# Nanobody substitutions against integration host factor subunit alpha

The target is bacterial integration host factor subunit alpha: MAKTVTRADLVEALARRANMQRTDANRLLTRMLEMMQDALVDGDTVKLSRFGNFNVRAKRQRIGRNPKTGEEVPITPRRVVTFRPSQMMRDFVEKGGRGRAKS

The starting nanobody, numbered sequentially along its chain: EVQLVESGGGLVQPGGSLRLSCAASGFIDGLIASGWFRQAPGQEREFVAAILSAGSRTDYSDSAEGRFTISRDNAKNTVYLQMNSLKPEDTGVYFCARIFLDDSFGLYAVWGQGTQVTVSS

Predicted complex (target, then binder):
Amino acid sequence: MAKTVTRADLVEALARRANMQRTDANRLLTRMLEMMQDALVDGDTVKLSRFGNFNVRAKRQRIGRNPKTGEEVPITPRRVVTFRPSQMMRDFVEKGGRGRAKS
Amino acid sequence: EVQLVESGGGLVQPGGSLRLSCAASGFIDGLIASGWFRQAPGQEREFVAAILSAGSRTDYSDSAEGRFTISRDNAKNTVYLQMNSLKPEDTGVYFCARIFLDDSFGLYAVWGQGTQVTVSS
Repeated sequence: MAKTVTRADLVEALARRANMQRTDANRLLTRMLEMMQDALVDGDTVKLSRFGNFNVRAKRQRIGRNPKTGEEVPITPRRVVTFRPSQMMRDFVEKGGRGRAKS
Repeated sequence: EVQLVESGGGLVQPGGSLRLSCAASGFIDGLIASGWFRQAPGQEREFVAAILSAGSRTDYSDSAEGRFTISRDNAKNTVYLQMNSLKPEDTGVYFCARIFLDDSFGLYAVWGQGTQVTVSS
């Protein structure tokens, strides 16, 4: 069965692996996520080496046409966040899925 | 193995300045962030400042904001903490840390041994 890894699980792992207090690990993780969010809000790419890239793609407001009436109407712009995994990440996931029991 | 070496600590009068350095002995692939923490005698280690590895974004504790500046020199593989307007409550051992993803996508930190900062008249 697949499990869900939560923010709390990441905090606990960081605290244990980095020999830091849980409160400091939580602060670090929280601040990192906030910095990433702020960058994405600004439209900047967040590049995490070995992991992947987060990008923001936005469609500009455009004038569309109601197909029934012919009336011109504005199309509300949208912003989307996309994630593109690194090749190393893709390879790591593929190895685990293909050879977990063997490797 | 990568090691971090802090330097630049010392004894300084209130209102004085110090610049701490944190040099890494080798390349850290997967580096996400670098930071400074401090610990006074009898107290828990507390956060001071952090800087993301790929950008210029920084974070400071309330006590450091406005007085301390974290920066880095990628060519020297070194992170700095400029400390101005020092106060006696800034006394403690200052540790640097580097946070990174290893080959197994584990999130780890490397810590330095610390450098003593003493602020007293």

Every structure and outcome here comes from prediction, with no affinity measured.

## CDR1 and the target helix around Met32

The first mutant changes Ile32 to Leu in the binder's CDR1, and it outperforms the starting design in silico by a wide margin. The starting nanobody cannot be placed reliably on the target, whereas Leu32 settles against target Met32 and Leu48. Leucine suits that greasy patch, but without a trustworthy earlier pose, the contacts cannot explain why swapping isomers matters so much. This mutant becomes the parent, the design on which further substitutions are made and judged.

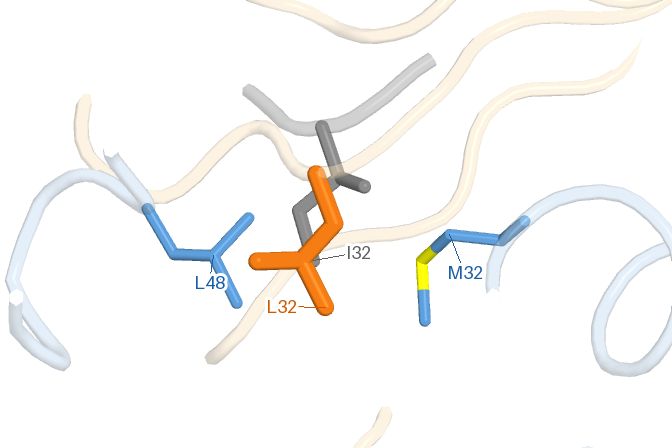
Ile32 to Leu, with the old side chain in gray, the new one in orange, and target Met32 and Leu48 in blue. Throughout, dashed lines are the polar contacts of just the one model drawn; some don't hold up in repeat predictions, and the text doesn't count them.

With Gly35 to Tyr, also in CDR1, the modelled interaction gets much stronger. Glycine only grazes target Leu28, while tyrosine lies against it and hydrogen bonds to its backbone. Binder Trp111 also reaches Leu28, although binder Leu52, Asp59 and Ile99 give up packing on target Met32, Arg31 and Leu28, respectively. Filling space with an anchored ring probably outweighs those losses. The parent now carries both Leu32 and Tyr35.

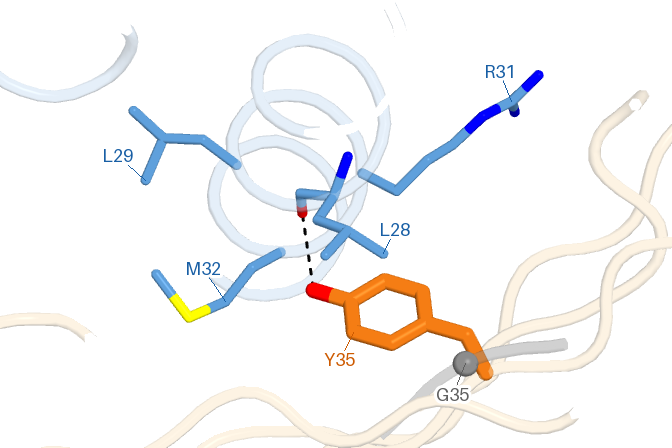
Gly35 to Tyr beside target Leu28, Leu29, Arg31 and Met32.

## CDR2 and target Met35

Thr58 to Val in CDR2 is predicted to be tolerated, with no real gain, so the parent stays. The substitution trades a hydroxyl for a methyl group of similar size. Both residues only brush target Met35, which suggests that the extra hydrophobicity has little to work on.

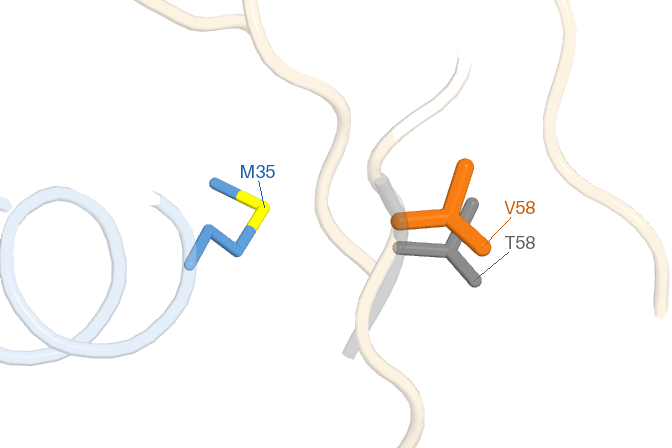
Thr58 to Val near target Met35.

Changing Leu52 to Asn in the same loop is strongly disfavored by the calculation. Leucine rests on target Met35 and Met36, but asparagine keeps only Met35, and binder Ala33 comes away from target Met32. A polar amide is probably a poor partner for these methionines. New polar contacts from binder Asp102 and Leu107 to target Arg17 do not compensate.

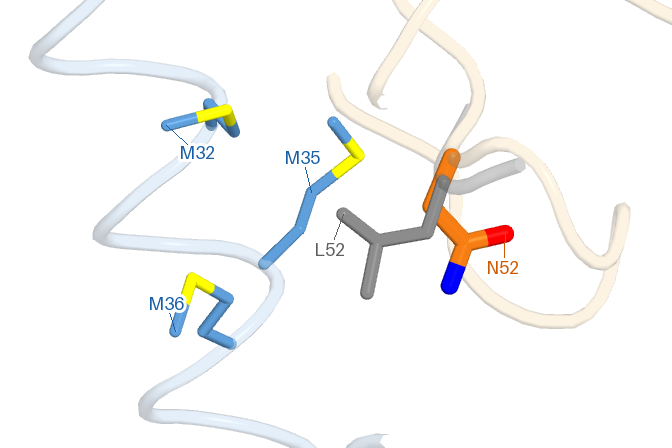
Leu52 to Asn with target Met32, Met35 and Met36.

## CDR3 between target Arg50 and Arg17

In CDR3, the Asp103 to Met mutant is expected to be a much weaker binder. Aspartate forms a salt bridge with target Arg50, while methionine instead lies against target Met88 and Phe92. Binder Phe105 loses Met88 and Met89, and the backbone hydrogen bond between binder Asp102 and Arg50 disappears. The methionine may be competing for a surface that its neighbor already covers, unsettling the loop.

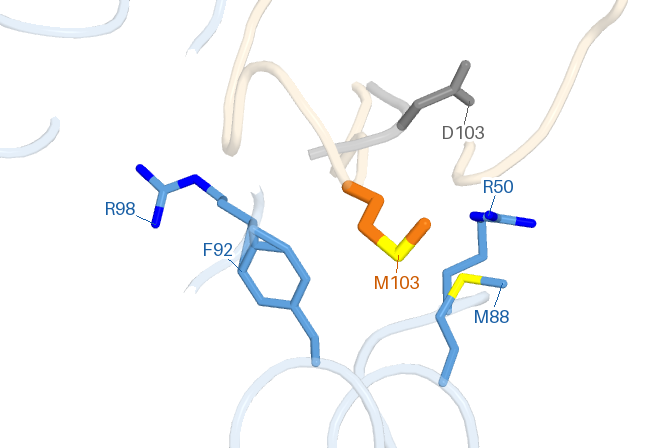
Asp103 to Met among target Arg50, Met88, Phe92 and Arg98.

Next door, Ser104 to Gly leaves the modelled interaction essentially unchanged and is not kept. Serine skims target Arg50 and Phe92, and glycine skims only Phe92, so this side chain seems to contribute little. Binder Asp102 gains a salt bridge with target Arg17 to no visible benefit.

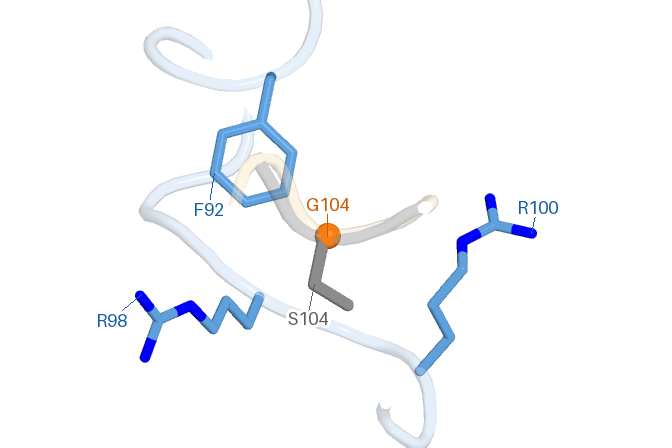
Ser104 to Gly near target Phe92, Arg98 and Arg100.

The Phe105 to Leu mutant performs about as well as the parent in silico and does not replace it. Leucine keeps the ring's contacts with target Arg50, Met88, Met89 and Phe92, missing only Phe51. Binder Asp103 loses its salt bridge to Arg50, while binder Leu101 gains packing there and binder Asp102 and Leu107 engage target Arg17. A smaller hydrophobe apparently suffices, and the Asp103 salt bridge looks dispensable when other contacts adjust.

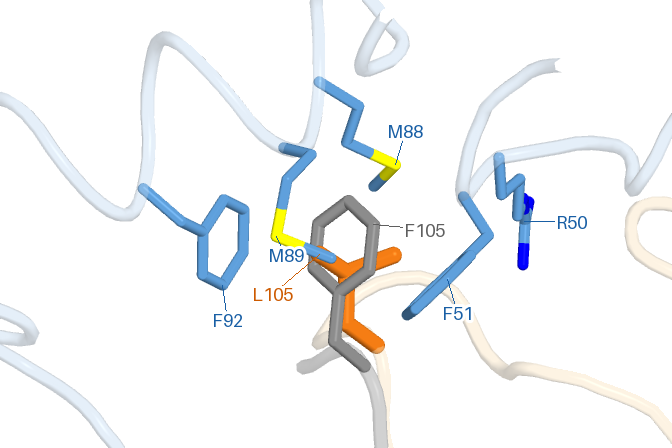
Phe105 to Leu with target Arg50, Phe51, Met88, Met89 and Phe92.

Further along CDR3, Tyr108 to Leu is predicted to be very damaging. Both side chains touch target Arg17, and the mutant even adds contacts from binder Ile99 to target Leu28 and from binder Asp102 to Arg17. The contacts therefore do not explain the result. One possibility is that an aromatic face suits arginine's flat, charged group better than an aliphatic chain does.

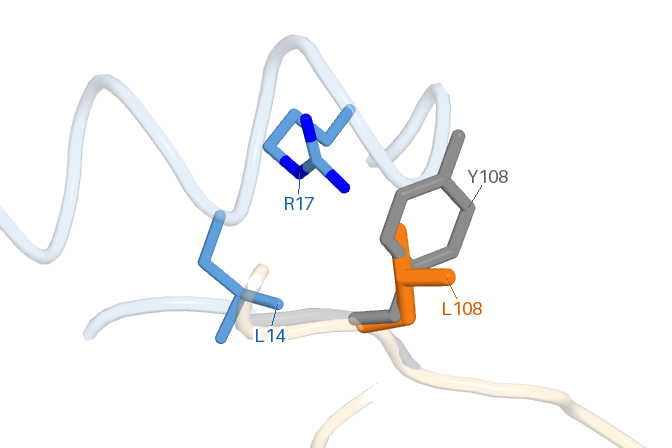
Tyr108 to Leu beside target Leu14 and Arg17.

The calculation is indifferent to Gly106 to Glu, so the parent keeps its CDR3 glycine. Where glycine hardly reaches target Arg17, glutamate packs against it and forms a salt bridge, and binder Leu107 adds a backbone hydrogen bond. The cost of pulling water away from the charges may cancel the gain from pairing them.

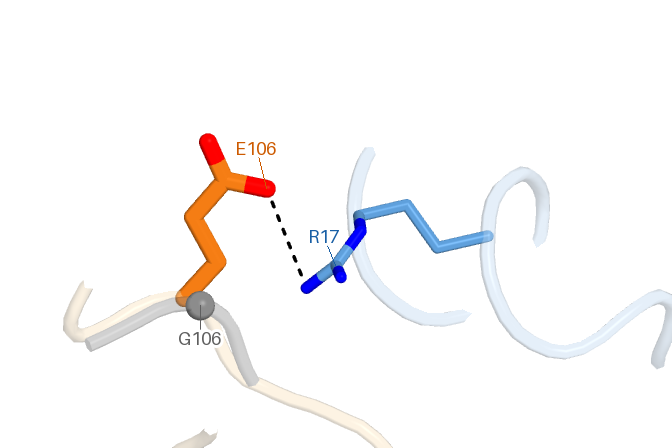
Gly106 to Glu next to target Arg17.

## CDR1 and the target loop at Ser49 and Arg50

Gly30 to Asp in CDR1 badly underperforms the parent in silico. Glycine makes only glancing contact with target Ser49 and Arg50, whereas aspartate hydrogen bonds to Ser49 and both packs and pairs its charge with Arg50. Despite further gains elsewhere, binder Asp29 loses its packing on Arg50 and binder Trp111 leaves target Leu28. The adjacent aspartates may compete for the arginine, or the loop may need glycine's backbone freedom.

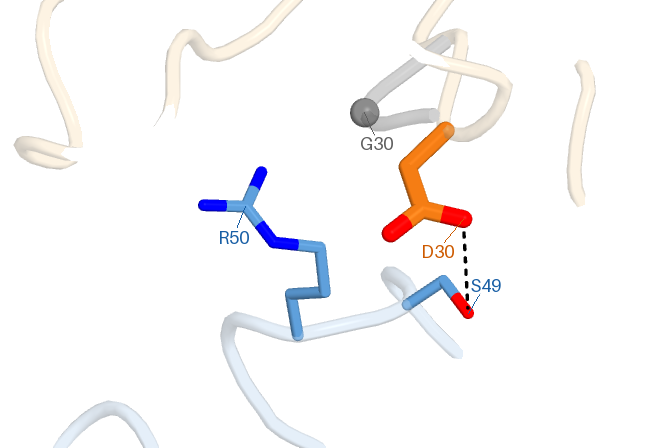
Gly30 to Asp with target Ser49 and Arg50.

## CDR2 along the target from Arg31 to Asp44

Ala50 to Leu in CDR2 is heavily disfavored by the calculation. The parent's alanine sits against target Met35, and the mutant yields no dependable model of the complex. Its contacts cannot be read, but a reasonable inference is that the space fits a methyl group and is too tight for leucine.

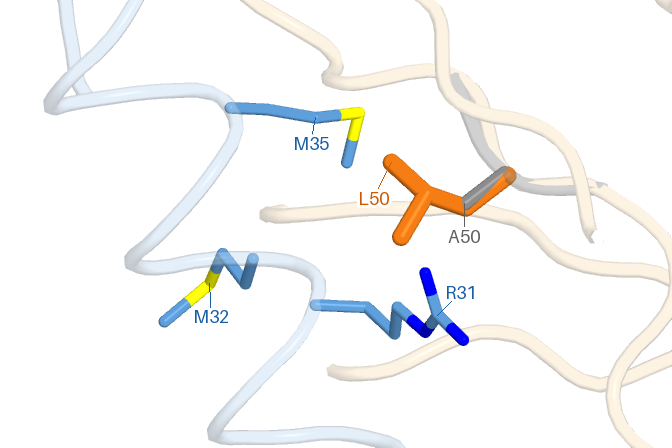
Ala50 to Leu, overlaid on the parent's pose, with target Arg31, Met32 and Met35.

When the substitution is Arg57 to Ile, the modelled interaction gets far weaker. This CDR2 arginine lays its long chain across target Met35, Asp38 and Ala39, and its charged tip pairs with target Asp42 and Asp44. Isoleucine retains only Met35 and Ala39. Leaving the acidic cluster without a positive partner is the likely cost.

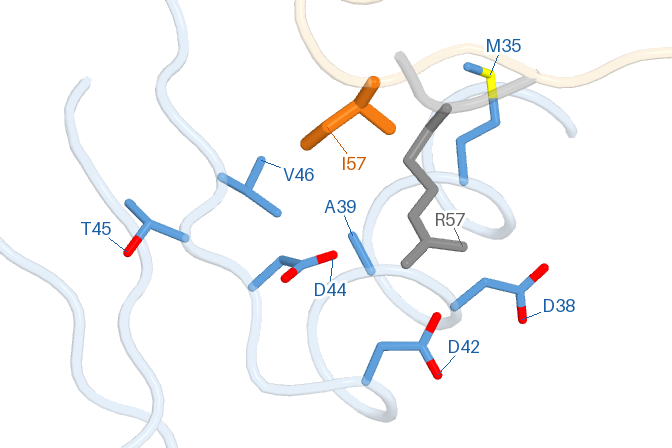
Arg57 to Ile facing target Met35, Asp38, Ala39, Asp42 and Asp44.

A much weaker binder is expected from Asp59 to Tyr. This CDR2 aspartate touches target Met35 and forms a salt bridge with target Arg31, though it lies near the like charge of target Glu34. Tyrosine removes both charge interactions, packing on Met35 and Asp38 of the target and hydrogen bonding to the Met35 backbone. Binder Tyr35 and Ala54 gain contacts, but binder Ala33 and Leu52 lose target Met32 and Met36, respectively. The lost salt bridge and shifted packing plausibly outweigh the relief from repulsion.

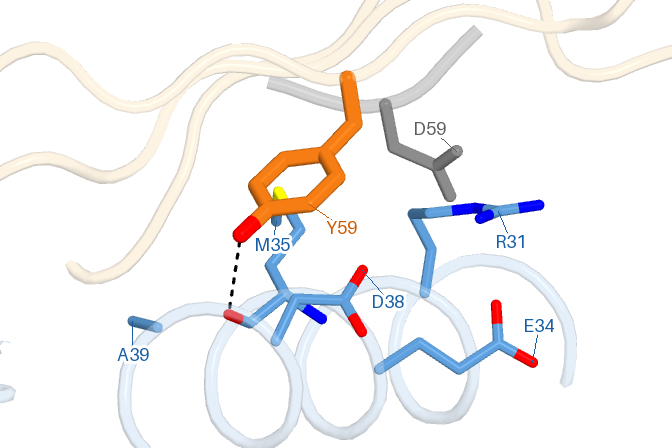
Asp59 to Tyr alongside target Arg31, Glu34, Met35, Asp38 and Ala39.

## Hydrogen bonds at target Leu28 and Arg50

Back in CDR1, Tyr35 to Phe is predicted to be highly damaging. The ring still meets target Leu28 and now touches target Arg31 and Met32, but without the hydroxyl it cannot hydrogen bond to the Leu28 backbone. Despite added packing elsewhere, binder Leu52 loses target Met36 and binder Asp102 loses its bond to target Arg50. The hydroxyl seems to help hold the wider interface in register.

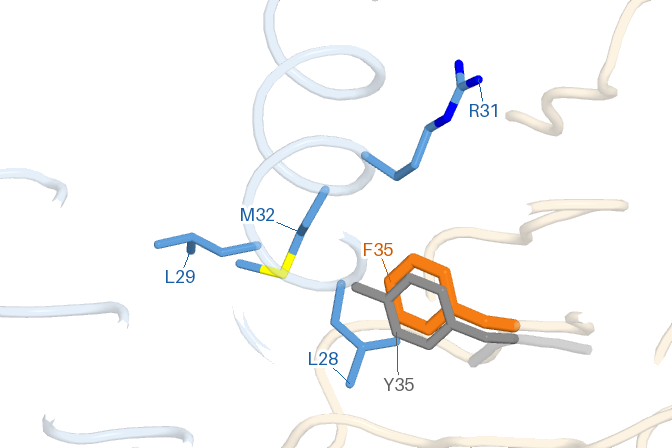
Tyr35 to Phe beside target Leu28, Leu29, Arg31 and Met32.

The CDR3 mutant Asp102 to Tyr underperforms in silico by a large margin. The parent has a backbone hydrogen bond from this position to target Arg50, whereas tyrosine merely grazes target Arg17. The salt bridge from binder Asp103 to Arg50 also goes, as does the contact between binder Phe105 and target Met88. Aspartate may support a loop shape that lets its neighbors reach their partners.

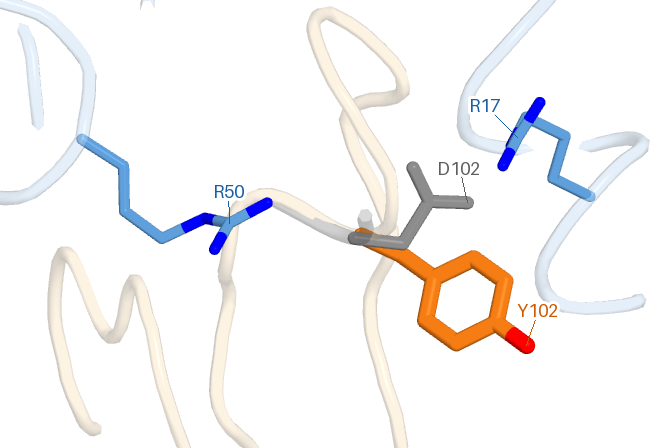
Asp102 to Tyr with target Arg17 and Arg50.

## The target's hydrophobic face from Leu28 to Met36

The calculation strongly disfavors Leu52 to Phe in CDR2. Phenylalanine keeps leucine's contacts with target Met35 and Met36 and adds target Met32, which binder Ala33 no longer touches. Binder Asp59 also moves away from target Glu34. These changes do not clearly account for so large a drop. Since asparagine also fares poorly, the site probably selects for leucine's size and shape as well as its hydrophobicity.

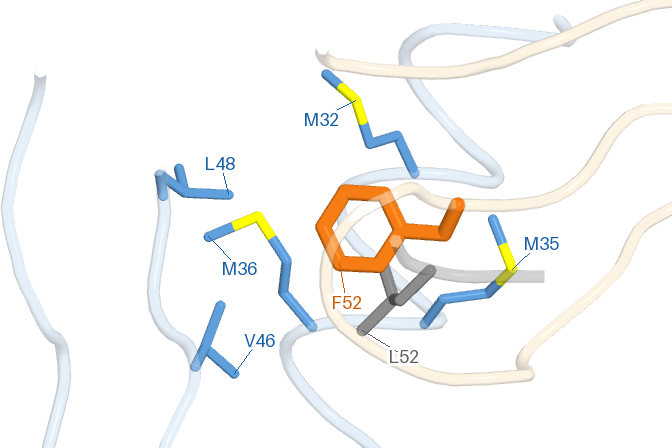
Leu52 to Phe among target Met32, Met35, Met36, Val46 and Leu48.

Leu32 to Ile, which restores the starting residue in CDR1, is predicted to be tolerated, and the parent is retained. Isoleucine holds target Met32 but not Leu48, and binder Ile99 takes over from Ala33 against Met32. Leucine's large early advantage thus depends on context: with Tyr35 present, the pose seems secure enough to accept either isomer.

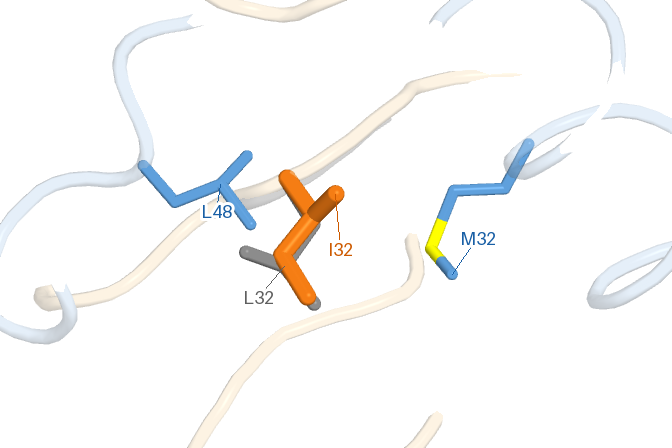
Leu32 to Ile next to target Met32 and Leu48.

Changing binder Tyr35 to Met makes the modelled interaction much weaker. The new side chain still leans on target Leu28 but makes no hydrogen bond to its backbone, and binder Ala33 and Leu52 part from target Met32 and Met36, respectively. As with phenylalanine, hydrophobic contact alone appears unable to replace tyrosine.

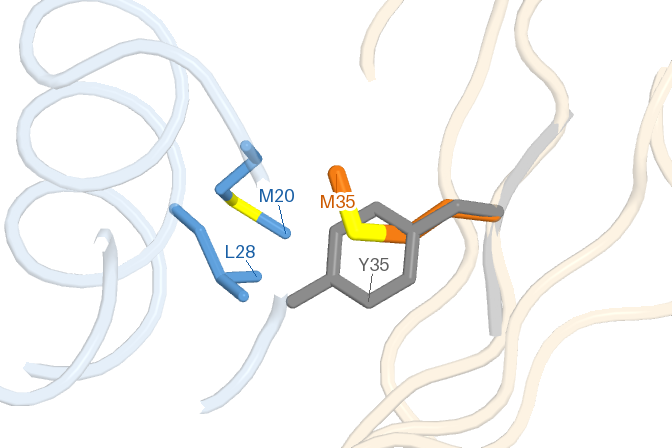
Tyr35 to Met, with the parent overlaid on the mutant's pose, near target Met20 and Leu28.

## The whole interface

The best design carries Ile32 to Leu and Gly35 to Tyr. It has a confidently modelled interface and is expected to be a far stronger binder than the starting nanobody.

Its sequence: EVQLVESGGGLVQPGGSLRLSCAASGFIDGLLASYWFRQAPGQEREFVAAILSAGSRTDYSDSAEGRFTISRDNAKNTVYLQMNSLKPEDTGVYFCARIFLDDSFGLYAVWGQGTQVTVSS

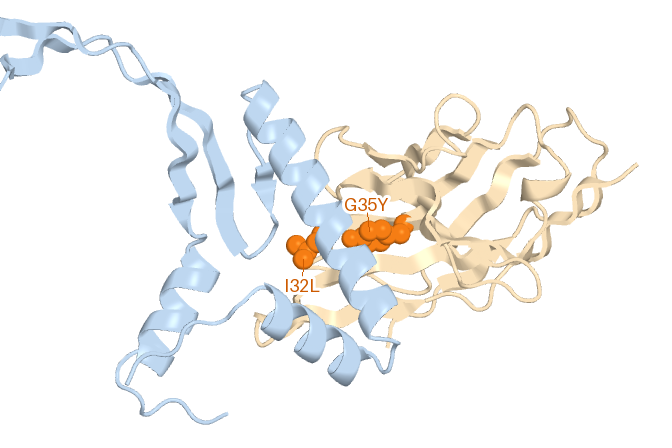
The final complex, with the target in pale blue, the binder in pale orange and the side chains that differ from the start as orange spheres.

The predictions favor a binder that covers the target's Leu28, Met32, Met35 and Met36 with closely fitted side chains. At binder position 35 they prefer tyrosine, whose hydroxyl can reach the target backbone. They also favor a small residue at 50 and leucine at 52, with either leucine or isoleucine at 32 once Tyr35 is in place.

Around that core, the preferred binder residues are Arg57 facing target Asp42 and Asp44, Asp59 facing target Arg31, and Tyr108 against target Arg17. Near target Arg50, the calculation favors keeping binder Gly30, Asp102 and Asp103, with a hydrophobe such as phenylalanine or leucine at 105 for target Met88, Met89 and Phe92. Binder framework residues Phe37, Arg45, Phe47 and Trp111 also contact the target, but no mutant tests them.

The predictions argue against extra bulk at binder positions 50 and 52, a polar amide at 52, and trading the charged residues at 57, 59, 102 or 103 for hydrophobic or aromatic ones. Extra salt bridges to target Arg17 bring no evident reward, and a new contact is often a poor bargain when it displaces existing ones.